# Design review: a nanobody against a Leptolyngbyaceae nuclease

This site on a nuclease from Leptolyngbyaceae posed a problem of mixed chemistry. Its loops and helices set glutamates, which are costly to bury without polar partners, right beside aromatic and aliphatic side chains. Nothing was tested at the bench, so every structure and every effect on binding below is a model's prediction.

Target sequence: MTQDSSDLITQLKAACDNLLWITESEHPFEAFCWQDQTASDLTDEQLLELTHHSIDTIVKTVDLDSFFEFVTQSQDWYSDEEIETMKKYQQLVATLKQHLTHLKVYRLGEIQLDIYIIGQTPNSHLAGITTKAVET

Starting nanobody: QVQLQESGGGLVQAGGSLRLSCAVSGIPVSRYRMYWYRQAPGKQRELVAIITTDGDTTYADSAKGRFTISRDNTKNTVYLQMDNLKPEDTAVYYCNAKRPLRSYWGQGTQVTVSS

Here is the predicted structure of the unmutated complex.
Amino acid sequence: MTQDSSDLITQLKAACDNLLWITESEHPFEAFCWQDQTASDLTDEQLLELTHHSIDTIVKTVDLDSFFEFVTQSQDWYSDEEIETMKKYQQLVATLKQHLTHLKVYRLGEIQLDIYIIGQTPNSHLAGITTKAVET
Amino acid sequence: QVQLQESGGGLVQAGGSLRLSCAVSGIPVSRYRMYWYRQAPGKQRELVAIITTDGDTTYADSAKGRFTISRDNTKNTVYLQMDNLKPEDTAVYYCNAKRPLRSYWGQGTQVTVSS
């Protein structure tokens, strides 16, 4: 792991610290960097191999802003705690965009989902954050 | 500022009934998916019942036909009516309120069902 990759992972971990992706499950985010891959070369099959999923796992993509829409938009009736979390999500999205380009969200599976938010570093490596969801 | 306070637990004989209450302050229960979970000693926490914002209910198999989740929006309170209780229902019961931004948990109430 290079110094630049270690710095990136540290910044991503800090940005998602104490955040939970809340669906039927509640799961933290984890940061990653895959130094052997670029976004231009990533196929669904390669993504499934890198993430240790079977080849028949369903892969769907969502753009970054759509994925985070309901956690970054303010509503008048939000509690103080919800407003605090919303601001953390706004900062997380800003941090992702600051460090990574060509960001995409990959949803692996159907009801039990592994979610990978993947972008490209300045050195053309794949990096981002991952979490899990249960959607019924 | 947000508090979920469970009550209504206690000791009951098998075949008996209890009604649990979850009094909520700081958030309106009508805007949250509301859950009851339970956890027996040495076991993982398990889902018991759900009531959605639209009032739809879902139950774990172990609870179907015996337990009823309900909500009173004017009292900002969620209930779990538990009938025909069995010793395997012995657990700490937790109330939970969920939205994408926050999940709030109560401290739990003990239910003990004697044989």
């Amino acid at each position: 792991m290079t110094q630049d990759s270690s710095d990136l992972i540290t910044q991503l971990k800090a940005a998602c610290d104490n955040l939970l992706w809340i669906t039927e499950s509640e799961h933290p985010f984890e940061a990653f960097c895959w130094q052997d891959q670029t976004a231009s070369d990533l196929t669904d099959e390669q993504l499934l191999e890198l993430t240790h999923h079977s080849i028949d796992t369903i892969v769907k993509t969502v753009d970054l802003d759509s994925f985070f829409e309901f956690v970054t938009q303010s509503q008048d009736w939000y509690s103080d705690e919800e407003i605090e979390t919303m601001k953390k999500y706004q900062q997380l999205v800003a941090t992702l965009k600051q460090h990574l380009t060509h960001l995409k969200v990959y949803r692996l599976g159907e009801i039990q989902l592994d979610i990978y938010i993947i972008g490209q570093t300045p050195n053309s490596h794949l990096a981002g954050i991952t979490t899990k969801a249960v959607e019924t | 500022q947000v508090q979920l306070q469970e009550s209504g637990g206690g000791l009951v004989q098998a075949g008996g009934s209890l009604r649990l209450s979850c009094a909520v302050s700081g958030i309106p229960v009508s805007r949250y998916r509301m859950y009851w979970y339970r956890q027996a000693p040495g076991k993982q926490r398990e889902l018991v019942a759900i009531i959605t914002t639209d009032g739809d209910t879902t139950y774990a198999d172990s609870a179907k036909g015996r337990f009823t989740i309900s909500r009173d929006n004017t009292k900002n309170t969620v209930y779990l009516q538990m009938d025909n209780l069995k010793p395997e229902d012995t657990a700490v019961y937790y109330c939970n309120a969920k939205r994408p931004l926050r999940s709030y948990w109560g401290q739990g109430t003990q239910v003990t069902v004697s044989s």

Numbering runs sequentially along each chain and follows no antibody scheme. Each mutant was made from the baseline, the best nanobody up to that point, and compared with it.

## Tyr35Arg + Tyr104Thr

Tyr35 in CDR1 hydrogen-bonded to and lay against the target's Glu24, while Tyr104 in CDR3 hydrogen-bonded to its Ser79. Swapping in Tyr35Arg + Tyr104Thr was predicted to leave a weaker binder. Arg35 formed a salt bridge with Glu24, but Thr104 found no lasting partner. The new charge pair evidently did not make up for losing both tyrosines.

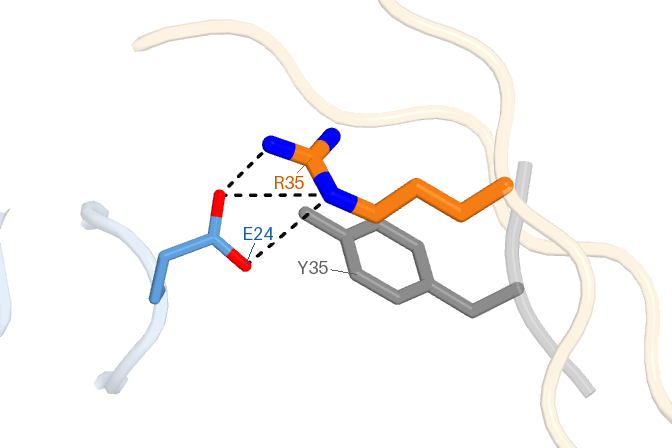
Tyr35Arg beside the target's Glu24, with the old side chain gray, the new one orange and target residues blue. Throughout, dashed lines are the polar contacts of just the one model drawn; the text counts only contacts that most of the models share.

## Arg31Tyr + Leu101Phe

Arg31 in CDR1 rested on the target's Trp77, and Leu101 in CDR3 contacted its Val71, Tyr78, Glu82, Thr85, Met86 and Tyr89. The Arg31Tyr + Leu101Phe change hurt predicted binding badly. The mutant could not be placed reliably on the target, leaving no contacts to explain the loss.

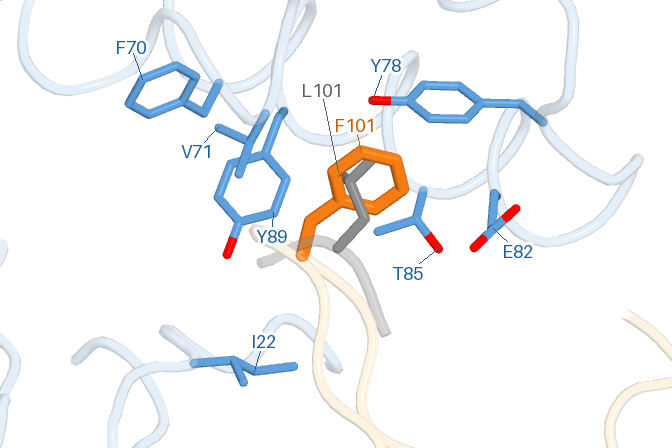
Leu101Phe among target residues including Val71, Tyr78, Thr85 and Tyr89.

## Tyr35Ile + Pro100Arg

Tyr35 bonded to the target's Glu24, and Pro100 in CDR3 only grazed its Ile22 and Val71. For Tyr35Ile + Pro100Arg, computed binding went down. Arg100 leaned on Val71, but Ile35 made no stable contact, and the nanobody's Arg33 lost its salt bridge to Glu24. Leaving that carboxylate short of partners may have contributed, as may replacing a rigid proline.

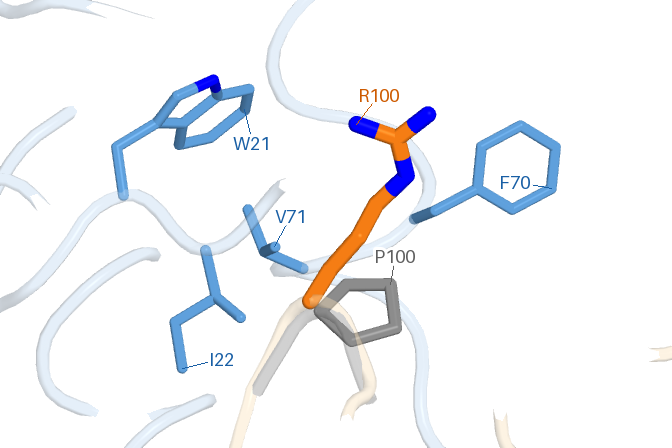
Pro100Arg near the target's Trp21, Ile22, Phe70 and Val71.

## Leu101Phe + Arg102Phe

Leu101 occupied the patch around the target's Val71 and Tyr89, and Arg102 lay along its Glu81 and Glu82. The predicted outcome of Leu101Phe + Arg102Phe was essentially unchanged affinity, so the baseline stayed. Phe101 kept the leucine's contacts and Phe102 added the target's Thr85, while other CDR3 contacts slipped. The patch could apparently hold a ring, so bulk at 101 alone seemed unlikely to explain the earlier loss.

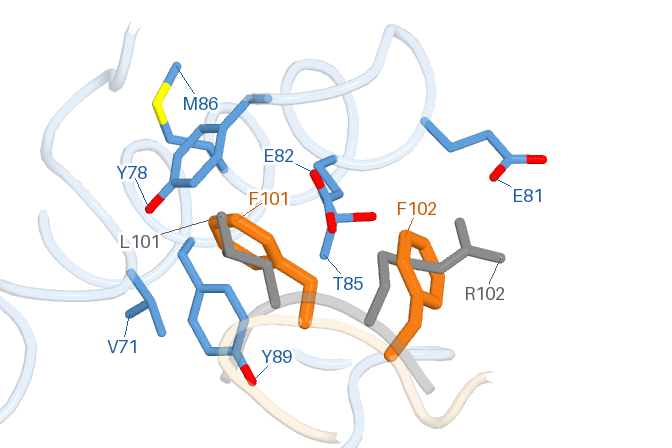
Leu101Phe + Arg102Phe against target residues including Val71, Glu81, Glu82 and Thr85.

## Tyr35Leu + Ile50Leu

Tyr35 engaged the target's Glu24, which Ile50 in CDR2 merely brushed. With Tyr35Leu + Ile50Leu, modelled binding held steady, and the baseline was retained. Leu35 had no consistent contact, Leu50 stayed marginal, and Arg33 again lost its salt bridge. However, the nanobody's Tyr37 bonded to the Glu24 backbone and its Lys98 settled against that residue, perhaps compensating.

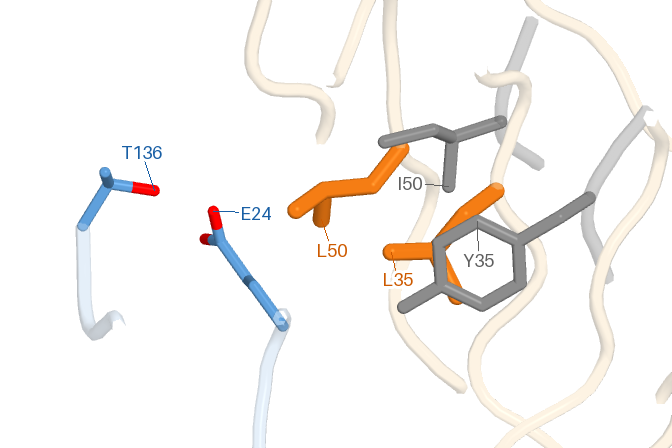
Tyr35Leu + Ile50Leu near the target's Glu24 and Thr136.

## Leu101Ala

Leu101 spanned the target's surface from Val71 and Tyr78 to Met86 and Tyr89. Swapping in Leu101Ala was expected to leave an about equally good binder, and it was not kept. Ala101 touched only Val71, but the nanobody's Pro28 and Tyr32 gained the target's Trp77, and its Arg99 bonded to the target's Phe70 backbone. A small shift of the loops may have repaid the lost packing.

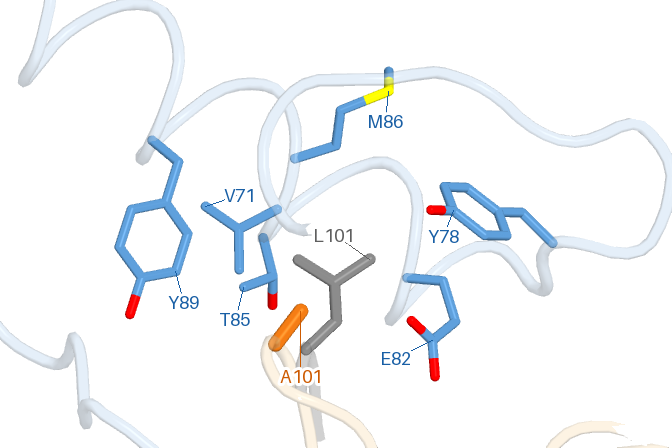
Leu101Ala facing target residues including Val71, Tyr78, Met86 and Tyr89.

## Tyr32Phe + Tyr35Lys

In CDR1, Tyr32 hydrogen-bonded to the target's Glu82 and Tyr35 to its Glu24. The Tyr32Phe + Tyr35Lys change severely hurt computed binding. No dependable complex emerged. Removing hydroxyl partners from both glutamates at once was a possible cause, though the replacements could not be judged separately.

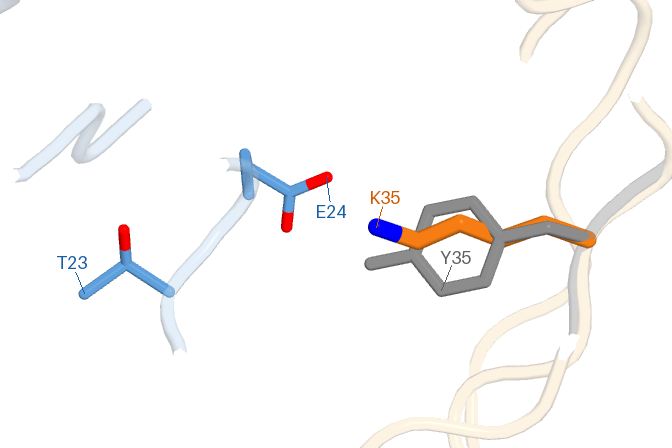
Tyr35Lys, laid onto the baseline's pose, beside the target's Thr23 and Glu24.

## Leu101Val

Leu101 still covered the patch that included the target's Val71, Met86 and Tyr89. For Leu101Val, predicted binding went up, and this mutant became the baseline. Val101 touched Tyr78, Glu82 and Thr85 on the target. The nanobody's Tyr32, Pro100 and Arg102 gained the target's Trp77, Phe70 and Thr85 respectively, although Arg99 lost its salt bridge to Glu82. Valine plausibly let its neighbours approach while keeping more packing than alanine had.

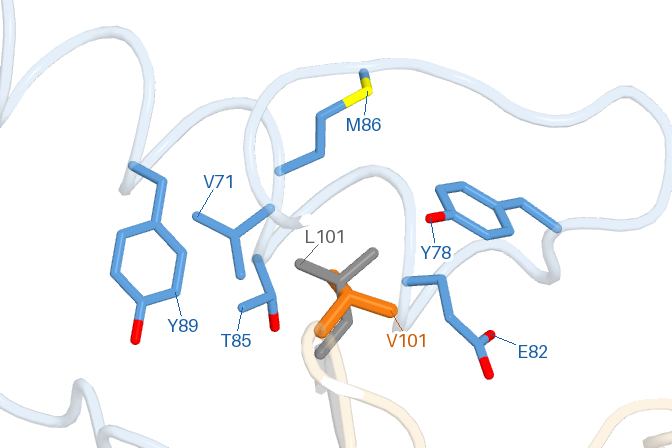
Leu101Val among target residues including Val71, Tyr78, Glu82 and Thr85.

## Arg31Asn + Tyr104Leu

Arg31 lay on the target's Trp77, and Tyr104 now pressed against and hydrogen-bonded to its Glu82. The predicted outcome of Arg31Asn + Tyr104Leu was a large loss of affinity. The binding position became uncertain. Asparagine offers less surface to an indole and leucine cannot bond to a carboxylate, so either could have contributed.

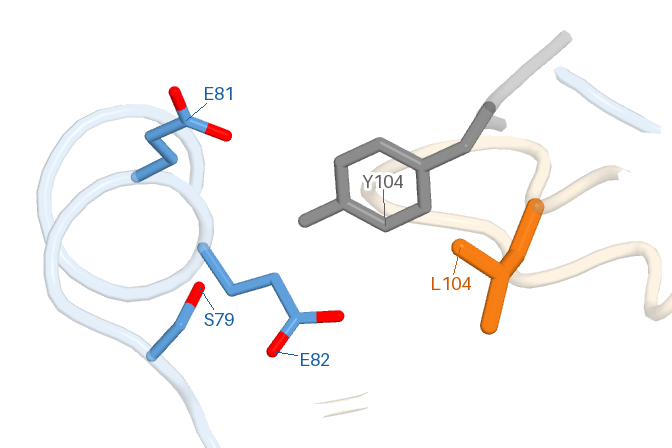
Tyr104Leu beside the target's Ser79, Glu81 and Glu82.

## Arg99Ser + Tyr104Arg

Arg99 in CDR3 rested against the target's Trp77, and Tyr104 bonded to its Glu82. With Arg99Ser + Tyr104Arg, modelled binding improved, and both replacements joined Val101 in the baseline. Ser99 only skimmed the target's Ile22 and Trp77, whereas Arg104 hydrogen-bonded to its Ser79 and formed salt bridges with Glu81 and Glu82. A broad, charged guanidinium likely suited this acidic cluster, although the share due to Ser99 was unknown.

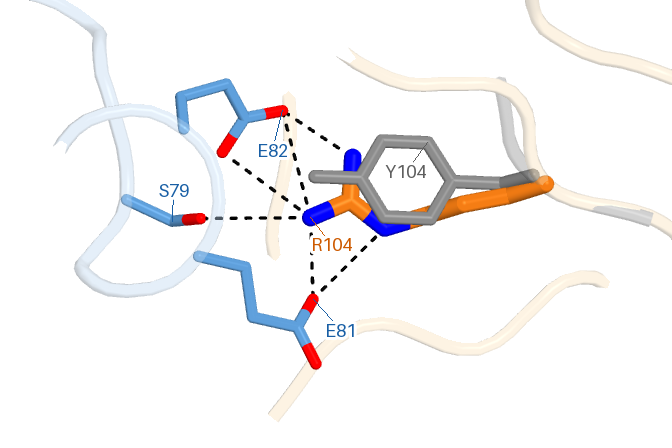
Tyr104Arg with the target's Ser79, Glu81 and Glu82.

## Arg102Ser + Ser103Tyr

Arg102 lay along the target's Glu81 and Glu82, pairing with the Glu81 charge. Ser103 touched the target's Ile22 and hydrogen-bonded to its Glu26. Swapping in Arg102Ser + Ser103Tyr was predicted to leave a weaker binder. Ser102 bonded to Glu82, and Tyr103 spread over the target's Leu20, Ile22 and Glu26, while the nanobody's Lys98 lost packing there. The ring's added surface apparently did not repay the lost polar links to Glu81 and Glu26.

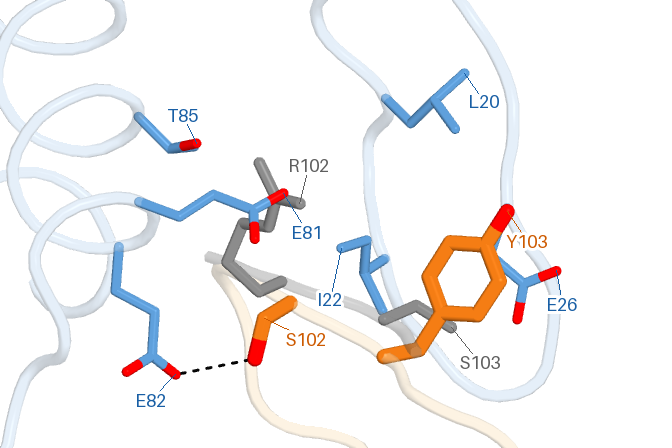
Arg102Ser + Ser103Tyr with target residues including Ile22, Glu26, Glu81 and Glu82.

## Pro28Gly + Arg33Tyr

In CDR1, Pro28 sat against the target's Trp77, and Arg33 formed a salt bridge with its Glu24. The Pro28Gly + Arg33Tyr change hurt expected binding greatly. Neither new residue held a contact, and the nanobody's Tyr35 also lost its bond to Glu24. A floppier loop, a poorly partnered glutamate or both could have been responsible.

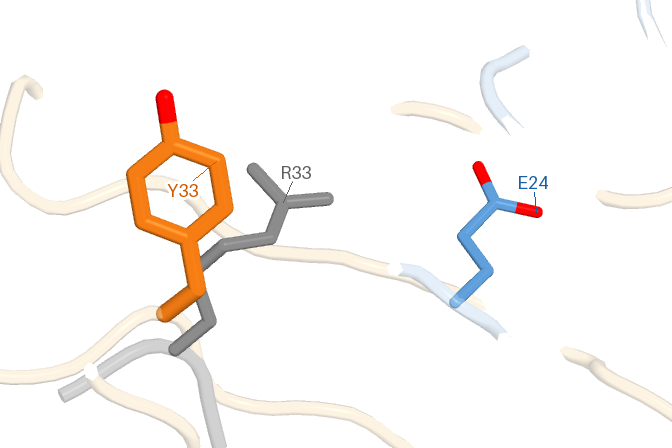
Arg33Tyr beside the target's Glu24.

## Arg31Tyr + Tyr32Leu

Arg31 and Tyr32 both touched the target's Trp77, and Tyr32 also bonded to its Glu82. For Arg31Tyr + Tyr32Leu, predicted binding went up sharply, and both replacements entered the baseline. Tyr31 lay on Trp77, which Leu32 scarcely reached. The nanobody's Ile27 gained the target's Trp77 and Ser79, and the backbone of its framework Val2 bonded to Glu81, while Lys98 lost its salt bridge to the target's Glu26. CDR1 appeared to have reseated around the indole. Tyr31 had earlier been part of a large predicted loss, so its value probably depended on its surroundings.

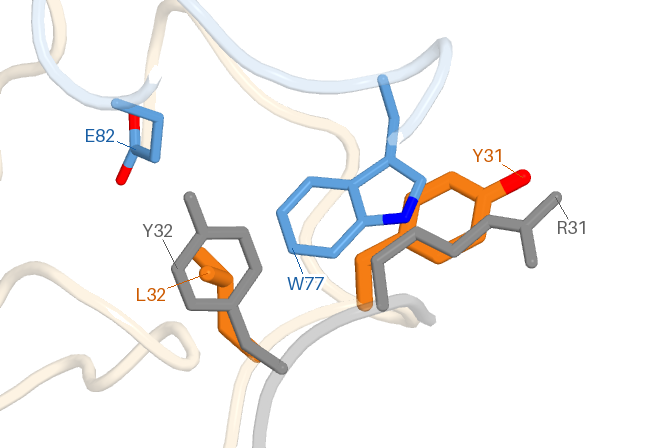
Arg31Tyr + Tyr32Leu near the target's Trp77 and Glu82.

## Ser103Gly

Ser103 hydrogen-bonded to the target's Glu26. The predicted outcome of Ser103Gly was a steep loss of affinity. No trustworthy placement was found. This lone replacement suggested that the hydroxyl mattered, although glycine may also have loosened CDR3.

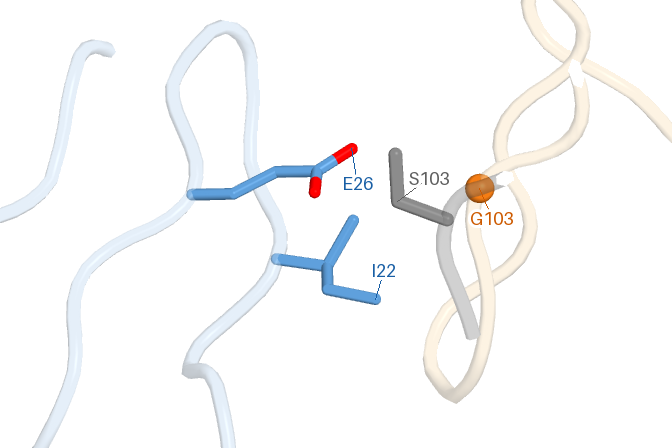
Ser103Gly near the target's Ile22 and Glu26.

## Tyr31Ile

Tyr31 rested on the target's Trp77. With Tyr31Ile, computed binding weakened markedly. Ile31 still touched Trp77, but the nanobody's Val2, Ile27 and Ser99 lost their links to the target's Glu81, Ser79 and Glu82 respectively, while some older CDR3 contacts returned. In this baseline, the flat ring seemed to support an arrangement that a branched side chain could not.

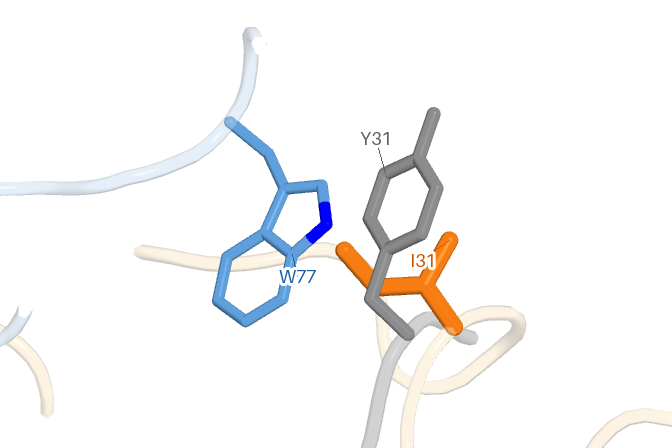
Tyr31Ile against the target's Trp77.

## Val101Thr + Arg104Lys

Val101 now contacted the target's Val71, Glu82, Thr85 and Tyr89, and Arg104 linked its Ser79, Glu81 and Glu82. Swapping in Val101Thr + Arg104Lys was predicted to leave a far weaker binder. The complex could not be modelled with confidence. Threonine brings a hydroxyl to a largely nonpolar patch, and lysine spans several acceptors less readily than arginine, so either conservative replacement might have been costly.

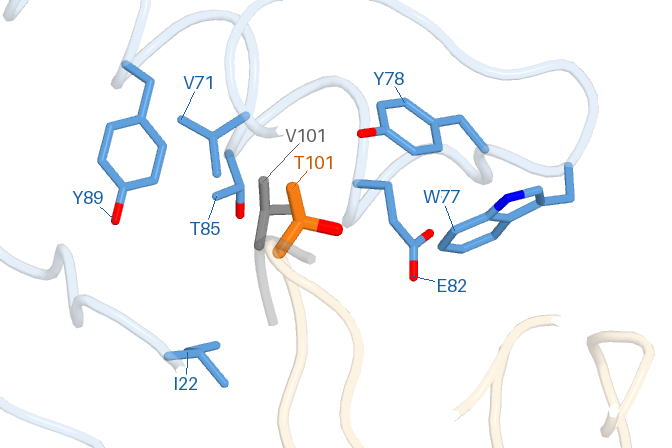
Val101Thr among target residues including Val71, Glu82, Thr85 and Tyr89.

## Ile27Glu + Asn96Asp

Ile27 in CDR1 lay against the target's Trp77 and Ser79, and Asn96 in CDR3 sat just within reach of its Glu26. For Ile27Glu + Asn96Asp, expected binding went down steeply. No clear binding mode remained. Repulsion between the added carboxylates and an already acidic site was a likely cause, along with lost nonpolar packing.

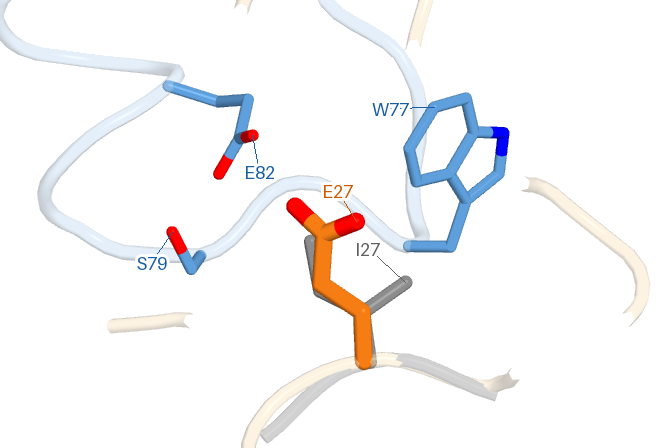
Ile27Glu, laid onto the baseline's pose, near the target's Trp77, Ser79 and Glu82.

## The resulting design and what the site favored

The best design carried Arg31Tyr + Tyr32Leu + Arg99Ser + Leu101Val + Tyr104Arg. It was predicted to bind far better than the starting nanobody, with a confidently modelled interface.

Final nanobody: QVQLQESGGGLVQAGGSLRLSCAVSGIPVSYLRMYWYRQAPGKQRELVAIITTDGDTTYADSAKGRFTISRDNTKNTVYLQMDNLKPEDTAVYYCNAKSPVRSRWGQGTQVTVSS

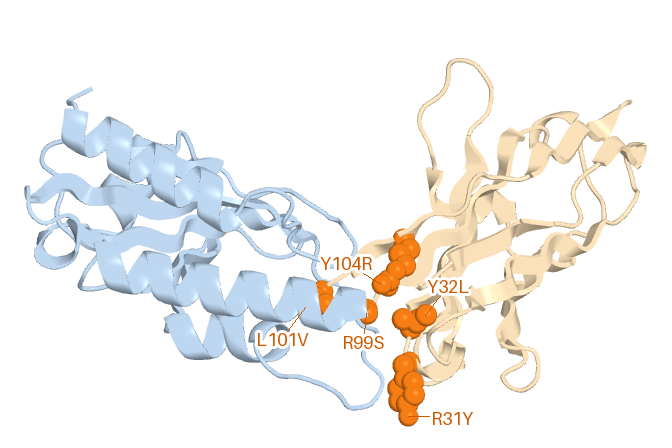
The final complex, with the target pale blue, the nanobody pale orange and the side chains that differ from the start as orange spheres.

The predictions favored nonpolar cover for the target's Trp77, supplied by the nanobody's Ile27, Pro100 and an aromatic Tyr31, with Leu32 alongside. At nanobody position 101, facing the target's Val71, Thr85 and Tyr89, they favored compact valine over leucine, alanine or phenylalanine.

For the glutamates, they favored positive charges and hydrogen-bond donors. The nanobody's Arg102, Arg104 and Ser99 served the target's Glu81 and Glu82. Its Arg33, Tyr35 and Lys98 held the target loop around Glu24, and its Ser103 and Trp105 bonded to the target's Glu26. Tyr35 and Arg102 could each be replaced in one pairing without predicted cost, so neither appeared indispensable.

The firmest warnings came from single replacements, which argued against glycine at 103 and isoleucine in place of Tyr31. Paired replacements argued more tentatively against adding acidic residues, loosening CDR1, making 101 polar or giving up arginine at 33 or 104. Overall, the predictions favored close nonpolar packing on the target's tryptophan and the neighbouring patch, with a polar partner for each surrounding glutamate.